Engineer: The target comes from a Sodalis protein of the ketopantoate reductase family, and its sequence is MPSITTALWEKWILLSSLGGITCLMRGTIGQVAAAPGGEAFAHALIEEVASVAEAGGYRRRDEVIAETTSLLTQ

The starting design is a 90-residue minibinder: SLFALELRADSARFFKILRKAFFQAVETGDVESEEMDEDLEEAYELMKRRFERAGFEVDDPKTFVKNMKSELKEAAEEIKEEMKEHFENS

The two are predicted to dock like this:
Amino acid sequence: MPSITTALWEKWILLSSLGGITCLMRGTIGQVAAAPGGEAFAHALIEEVASVAEAGGYRRRDEVIAETTSLLTQ
Amino acid sequence: SLFALELRADSARFFKILRKAFFQAVETGDVESEEMDEDLEEAYELMKRRFERAGFEVDDPKTFVKNMKSELKEAAEEIKEEMKEHFENS
């Protein structure tokens, strides 16, 4: 089971990626993945959100990053 | 490439603003402040151009701020519940 600090960062990763994109877009998350270059766009955003968390001390768990990426590319 | 690095810099600032906002929401339990509104409006402007260059339409800044505050509050409440369960089970 992850530490409280790890859980905090992982909640923030999901919030700021999926939540941030859906609050910003006039459209659905599926429209991002379907667009030309959309998967690369989503991967770039996920890598950047993970990098911000790592700058704050988070040690990334690959399975969590993969799950978040999957949600953005459905 | 240089474009990929440039895009990551824009994303970094956007996500740093959201990090500040989220930690404030967790700490205080409240998303209703002038500072929160100003921060979220800045985050909106940072990402608007990136999304528009990618061919996506974005909502207006007031709709973004309203919806983002709702998401921040929901996420903060969820992590607070997890923290409570952790301490009660320790």
């Amino acid at each position: 089971m992850p530490s409280i600090t790890t859980a905090l960062w992982e909640k923030w990763i999901l919030l700021s990626s999926l939540g941030g994109i859906t609050c910003l877009m006039r459209g659905t998350i599926g429209q991002v993945a379907a667009a030309p270059g959309g998967e690369a766009f989503a991967h770039a955003l996920i890598e950047e959100v993970a990098s911000v968390a790592e700058a704050g001390g988070y040690r990334r768990r690959d399975e969590v990053i993969a799950e978040t990426t999957s949600l953005l590319t459905q | 490439s240089l474009f990929a690095l440039e895009l990551r810099a824009d994303s970094a600032r956007f996500f740093k603003i959201l990090r500040k906002a989220f930690f404030q929401a967790v700490e205080t339990g409240d998303v209703e402040s002038e500072e929160m509104d100003e921060d979220l409006e800045e985050a909106y402007e940072l990402m608007k151009r990136r999304f528009e260059r990618a061919g996506f339409e974005v909502d207006d800044p007031k709709t973004f701020v309203k919806n983002m505050k709702s998401e921040l509050k929901e996420a903060a409440e969820e992590i607070k519940e997890e923290m409570k369960e952790h301490f009660e089970n320790s």

What does the site look like?

Analyst: It is mostly helical, with a hydrophobic stretch running through target L8, W9, W12, L15, C23 and L24, and charges at K11, R26 and E48. The binder meets it with three helices and a loop. Every structure and binding effect here is a model's prediction, not an experimental result. Each design is compared with the reference, the best one up to that point.

Engineer: Mutations always refer to the binder. What happens with F15->Y, F56->M and D59->E?

Analyst: That design ranks lower, so the start remains the reference. Y15, in helix 1, keeps the same neighbors, including target W12, L45 and V49, but its hydroxyl may suit that greasy patch poorly. In the loop, M56 trades target A35 for F41, and E59 preserves the salt bridge to target R26. Any of the three could be responsible.

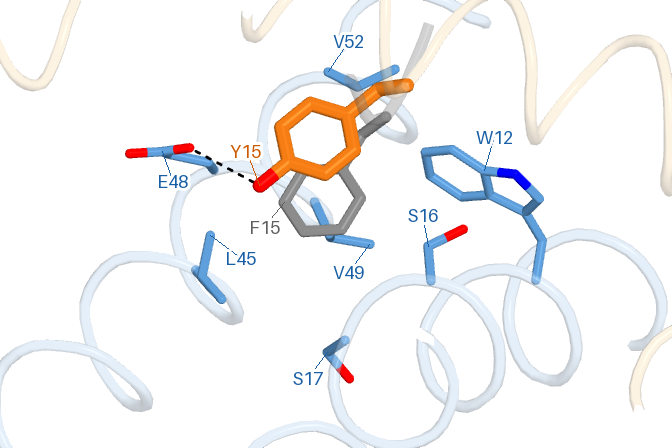
F15->Y near target W12, L45, V49 and V52, with the old side chain gray, the new one orange and target residues blue. Here and below, any dashes link polar atoms that lie close in one sampled model; a bond that most other predictions lack is treated as absent in the text.

Engineer: How about F22->W, V58->D and E71->Y?

Analyst: They rank far lower and are dropped. Binder F22 sits among target L8, K11, W12 and L15, V58 against target L24, and E71 at the fringe. The mutant cannot be placed reliably, so crowding by tryptophan or a misplaced aspartate charge is only conjecture.

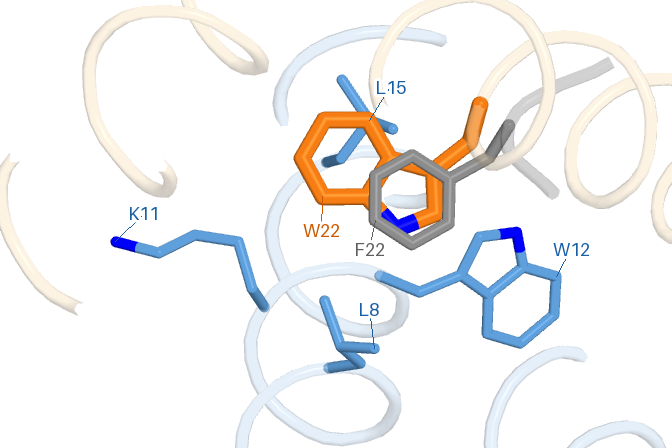
F22->W with target L8, K11, W12 and L15.

Engineer: What do L72->I and I79->M do in helix 3?

Analyst: The pair is computed to be favorable and enters the reference. I72 rests against target L15, which leucine only grazes, while M79 keeps target A7 and L8 and adds K11. Binder M68 also reaches target G19. Closer nonpolar packing is a plausible cause, though neither mutation is isolated.

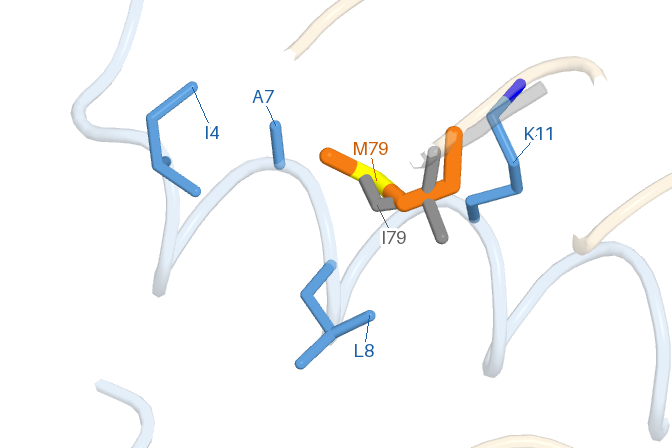
I79->M beside target I4, A7, L8 and K11.

Engineer: And D59->N alone?

Analyst: It ranks higher and is carried forward. This loop position gives up its salt bridge to target R26 but keeps its backbone hydrogen bond with target L24, and gains bonds to the backbone of target C23 and M25. Asparagine can donate hydrogen bonds to carbonyls, as charged aspartate cannot, which probably outweighs the lost charge pair.

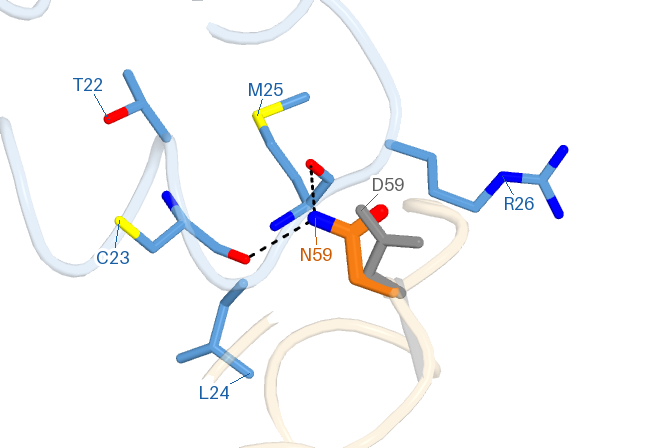
D59->N with target C23, L24, M25 and R26.

Engineer: What about M68->F in helix 3?

Analyst: It is computed to be unfavorable, so methionine stays. The ring touches the same target residues, L15, G19 and C23, while binder A75 loses target L15. A rigid ring may fit this surface less well than a flexible chain.

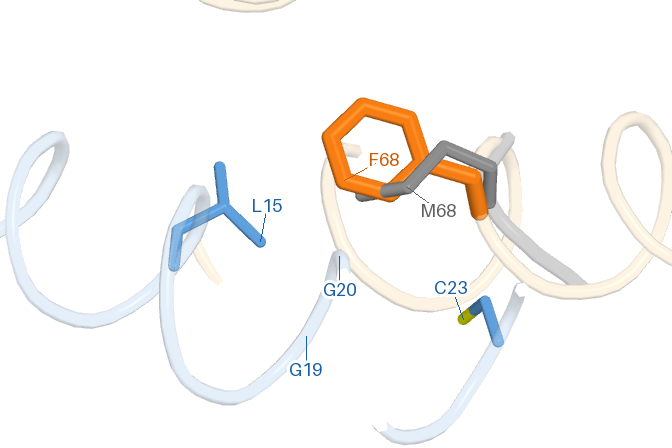
M68->F near target L15, G19, G20 and C23.

Engineer: How does the design with F14->M, R19->F and V58->M fare?

Analyst: It ranks lower and is set aside. M14 loses phenylalanine's contact with target L24, although M58 now meets that leucine. F19 lies against target W9 and W12 as arginine does, but nearby binder F23 and V26 lose target W9 and L8, respectively. Looser helix 1 packing may explain the drop.

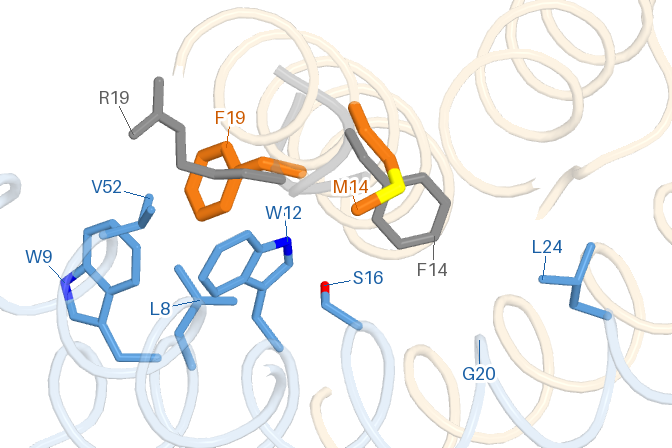
R19->F and F14->M with target W9, W12 and L24.

Engineer: What comes of E42->K and Y44->W in helix 2?

Analyst: The ranking is essentially unchanged, and neither is adopted. Position 42 has no lasting target contact with either charge, and W44 only brushes target L24, where tyrosine rests against it.

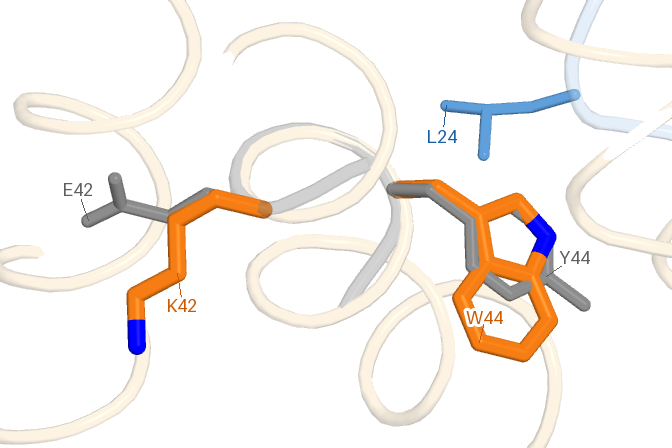
Y44->W and E42->K, shown with target L24.

Engineer: And Y44->W with L7->D and M36->V?

Analyst: This combination ranks higher, and all three join the reference. W44 now lies against target L24, as tyrosine does. D7 comes marginally within reach of target E48, and position 36 stays off the interface. The contacts do not explain the gain, and tryptophan cannot take the credit alone.

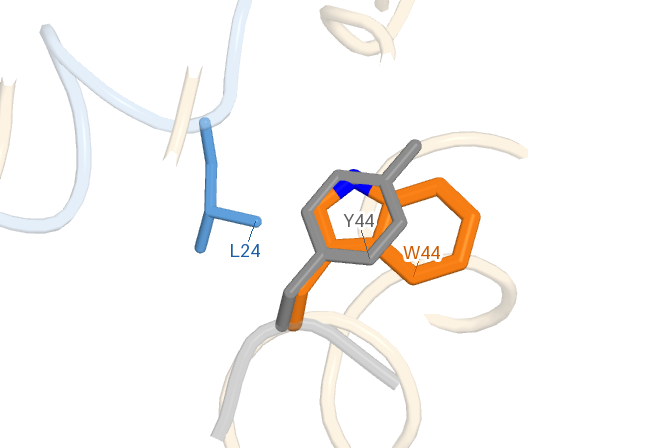
Y44->W beside target L24.

Engineer: What does F64->Y do in helix 3?

Analyst: The mutation is computed to be unfavorable and is discarded. Both rings contact target C23 and L24. The added hydroxyl gains no hydrogen bond to the target, so it may be shedding water without compensation.

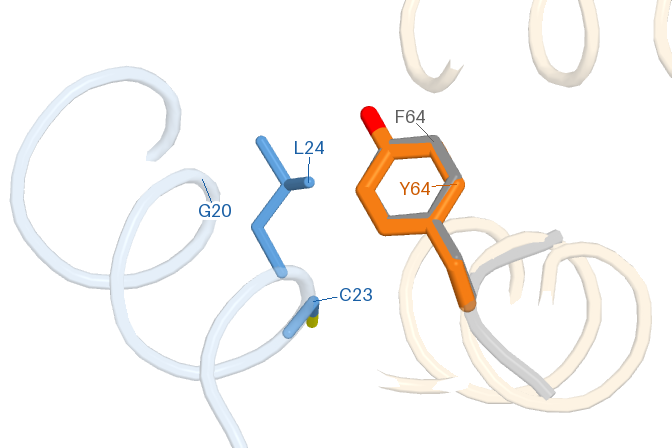
F64->Y with target G20, C23 and L24.

Engineer: How do R8->K and E71->Q compare?

Analyst: They rank about level, leaving the reference as it is. K8, in helix 1, stays against target E48 but lacks arginine's hydrogen bond to target S51. Q71 settles onto target C23. These effects may be small, or may cancel.

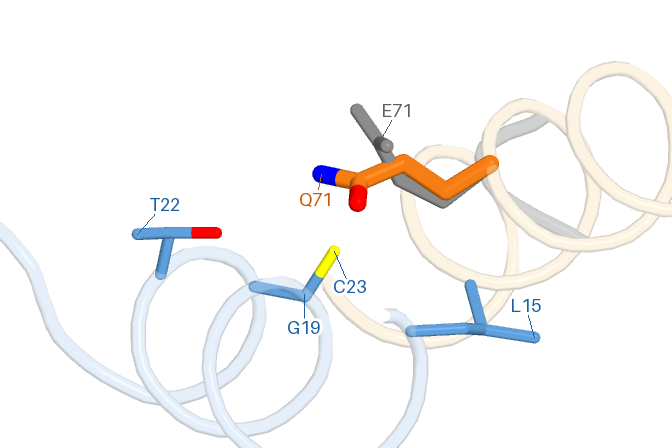
E71->Q near target L15, G19, T22 and C23.

Engineer: What about R8->V, F14->N and E78->D?

Analyst: That design ranks much lower and is not kept. V8 scarcely reaches target E48 and loses the bond to target S51, while N14 leaves target L24. D78, shorter than glutamate, still touches target K11 but forms no salt bridge. All three helices lose interactions, so no single mutation can be blamed.

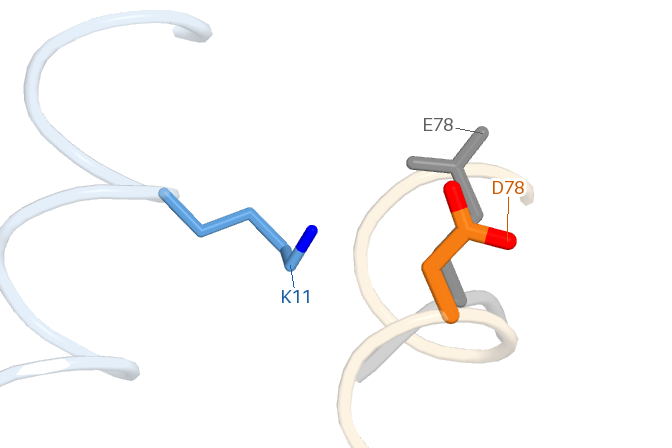
E78->D beside target K11.

Engineer: And E82->Y, farther along helix 3?

Analyst: It is computed to be roughly neutral, so E82 remains. Tyrosine gives up a salt bridge to target K11 for contacts with target M1, I4 and A7 and a hydrogen bond to the backbone of target P2. Binder E78 and M79 also lose packing on that lysine, so it looks like an even trade.

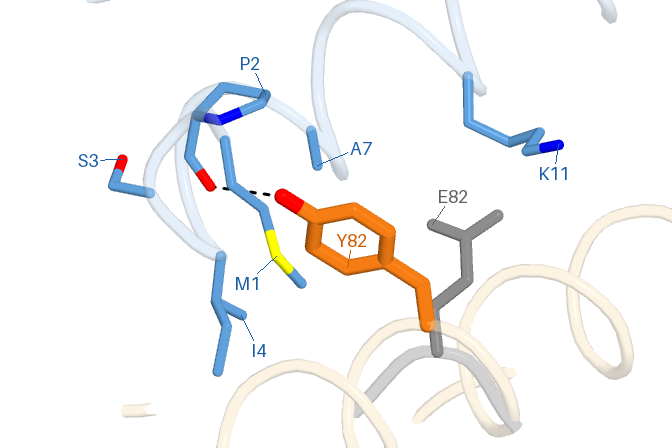
E82->Y with target M1, P2, I4, A7 and K11.

Engineer: What happens with F23->L in helix 1?

Analyst: The ranking hardly moves, and F23 is retained. Phenylalanine covers target L8 and W9, whereas leucine just skims L8. Binder F15 and K16 pick up contacts, which may compensate.

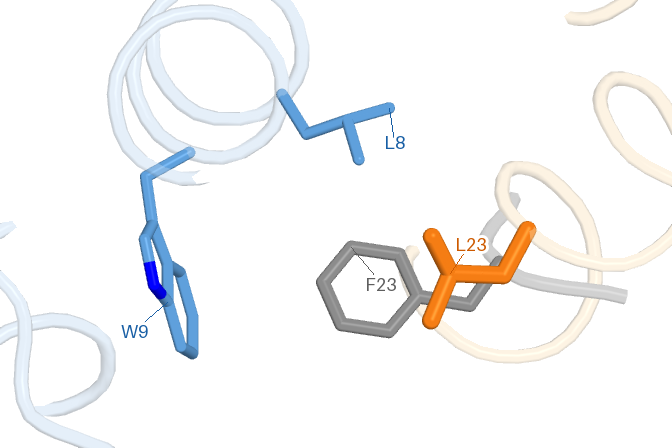
F23->L next to target L8 and W9.

Engineer: And its neighbor, F22->Y?

Analyst: It ranks alongside the reference without replacing it. Tyrosine keeps target L8, W12 and L15, loses K11, and hydrogen bonds to the backbone of L8. Having a partner may be what makes this hydroxyl tolerable.

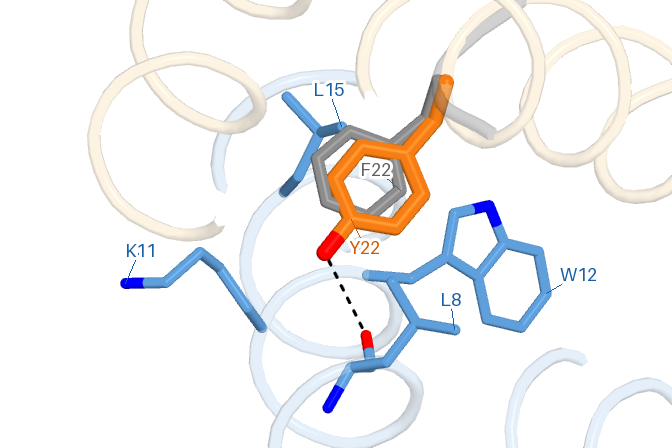
F22->Y among target L8, K11, W12 and L15.

Engineer: How about F14->R, F15->L and M79->F?

Analyst: Together they are computed to be strongly unfavorable and are rejected. The binder shifts position. R14 loses target L24, and L15 retains none of phenylalanine's contacts with target W12, S16, E48, V49 and V52. F79 meets target W12 instead of A7, L8 and K11. Removing two adjacent rings may unseat helix 1, though F79 could contribute.

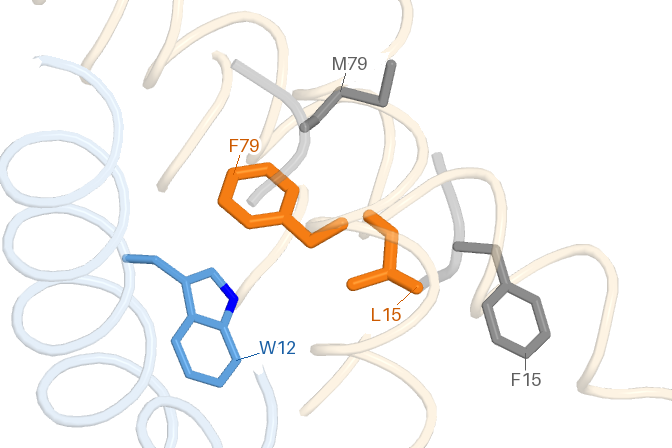
F15->L and M79->F with target W12, the old binder laid onto the new pose.

Engineer: What do F51->L, E71->V and A75->T give?

Analyst: The design ranks about the same and is not adopted. L51, in helix 2, keeps target L24 and F41 but loses I21 and L45. V71 stays peripheral, and T75 touches target K11 and L15 just as alanine does. Contacts elsewhere are both gained and lost.

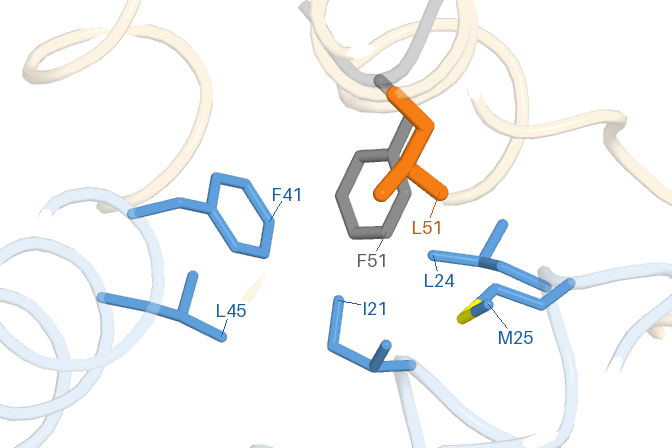
F51->L with target I21, L24, M25, F41 and L45.

Engineer: And D7->L, K16->R and M79->E?

Analyst: These rank lower, so the reference stands. Binder L7 has no persistent target contact, and R16, like lysine, only grazes target V52. E79 keeps target L8 but loses A7 and K11. A charge on that nonpolar patch may be costly, though D7->L also reverses part of an earlier favorable set.

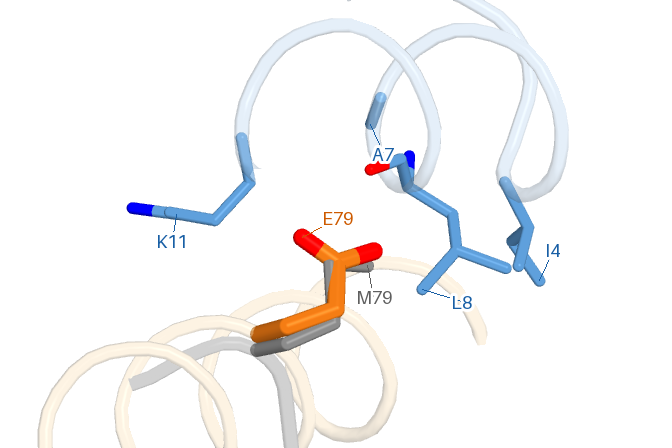
M79->E near target I4, A7, L8 and K11.

Engineer: What does F51->L do by itself?

Analyst: It is computed to make little difference, and F51 stays. Leucine holds only target L24, losing I21, F41 and L45. Binder R50 and F15 gain target F41 and L45, respectively, so neighbors may cover for the missing ring.

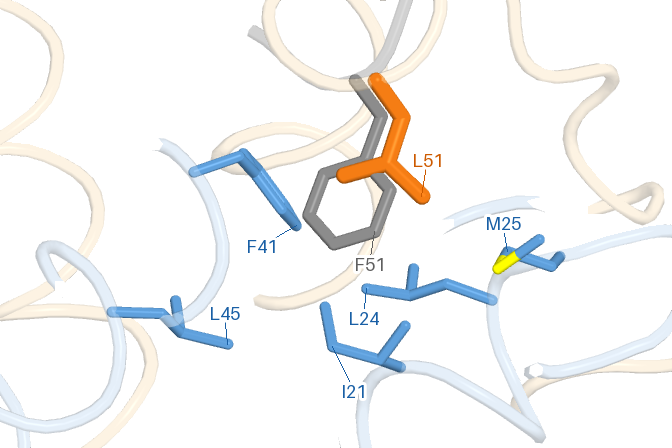
F51->L alone, with target I21, L24, M25, F41 and L45.

Engineer: How do L18->V and I72->D fare?

Analyst: They rank far lower and are left out. V18, in helix 1, still touches target S16, but D72 loses target L15, and binder F14 comes off target L24. A carboxylate in a hydrophobic position is the likelier cause, although the pair is not separated.

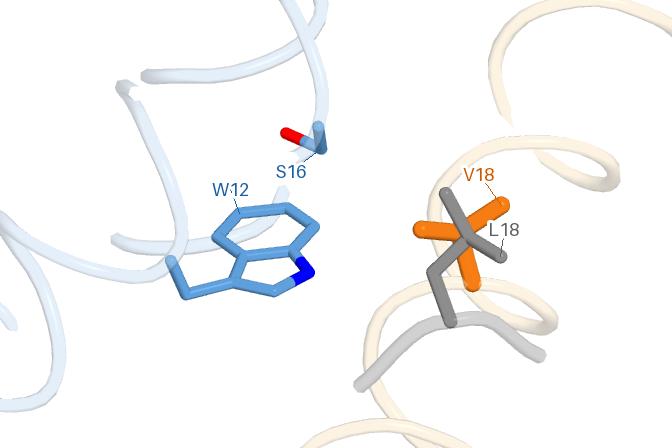
L18->V beside target W12 and S16.

Engineer: Which design ranks highest overall?

Analyst: The one carrying L7->D, M36->V, Y44->W, D59->N, L72->I and I79->M. It ranks far higher than the start, with a confidently predicted interface: SLFALEDRADSARFFKILRKAFFQAVETGDVESEEVDEDLEEAWELMKRRFERAGFEVNDPKTFVKNMKSEIKEAAEEMKEEMKEHFENS

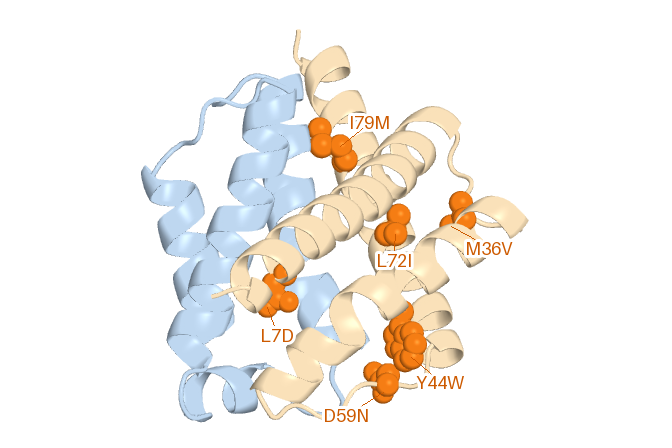
The whole final complex, with the target pale blue, the binder pale orange and side chains that differ from the start as orange spheres.

Engineer: So what does this target want from a binder?

Analyst: The predictions favor a broad nonpolar face. Binder F15 and F22 lie against target W12, while F14, W44 and F64 gather around target L24. Binder M68, I72 and M79 follow the strip from target G19 through L15 to L8. Among polar groups, they favor asparagine at binder 59 to bond with the target backbone, a long positive side chain at 8 near target E48, and glutamate at 78 facing target K11. The preferences at 8, 14, 15, 44, 72, 78 and 79 are less certain, because those positions change only in combinations.

Leucine at binder 23 or 51 and tyrosine at 22 or 82 are tolerated without predicted gain. The predictions argue against tyrosine at binder 64 and phenylalanine at 68 and, more tentatively, against removing the rings at 14 and 15 or placing acidic side chains at 58, 72 or 79.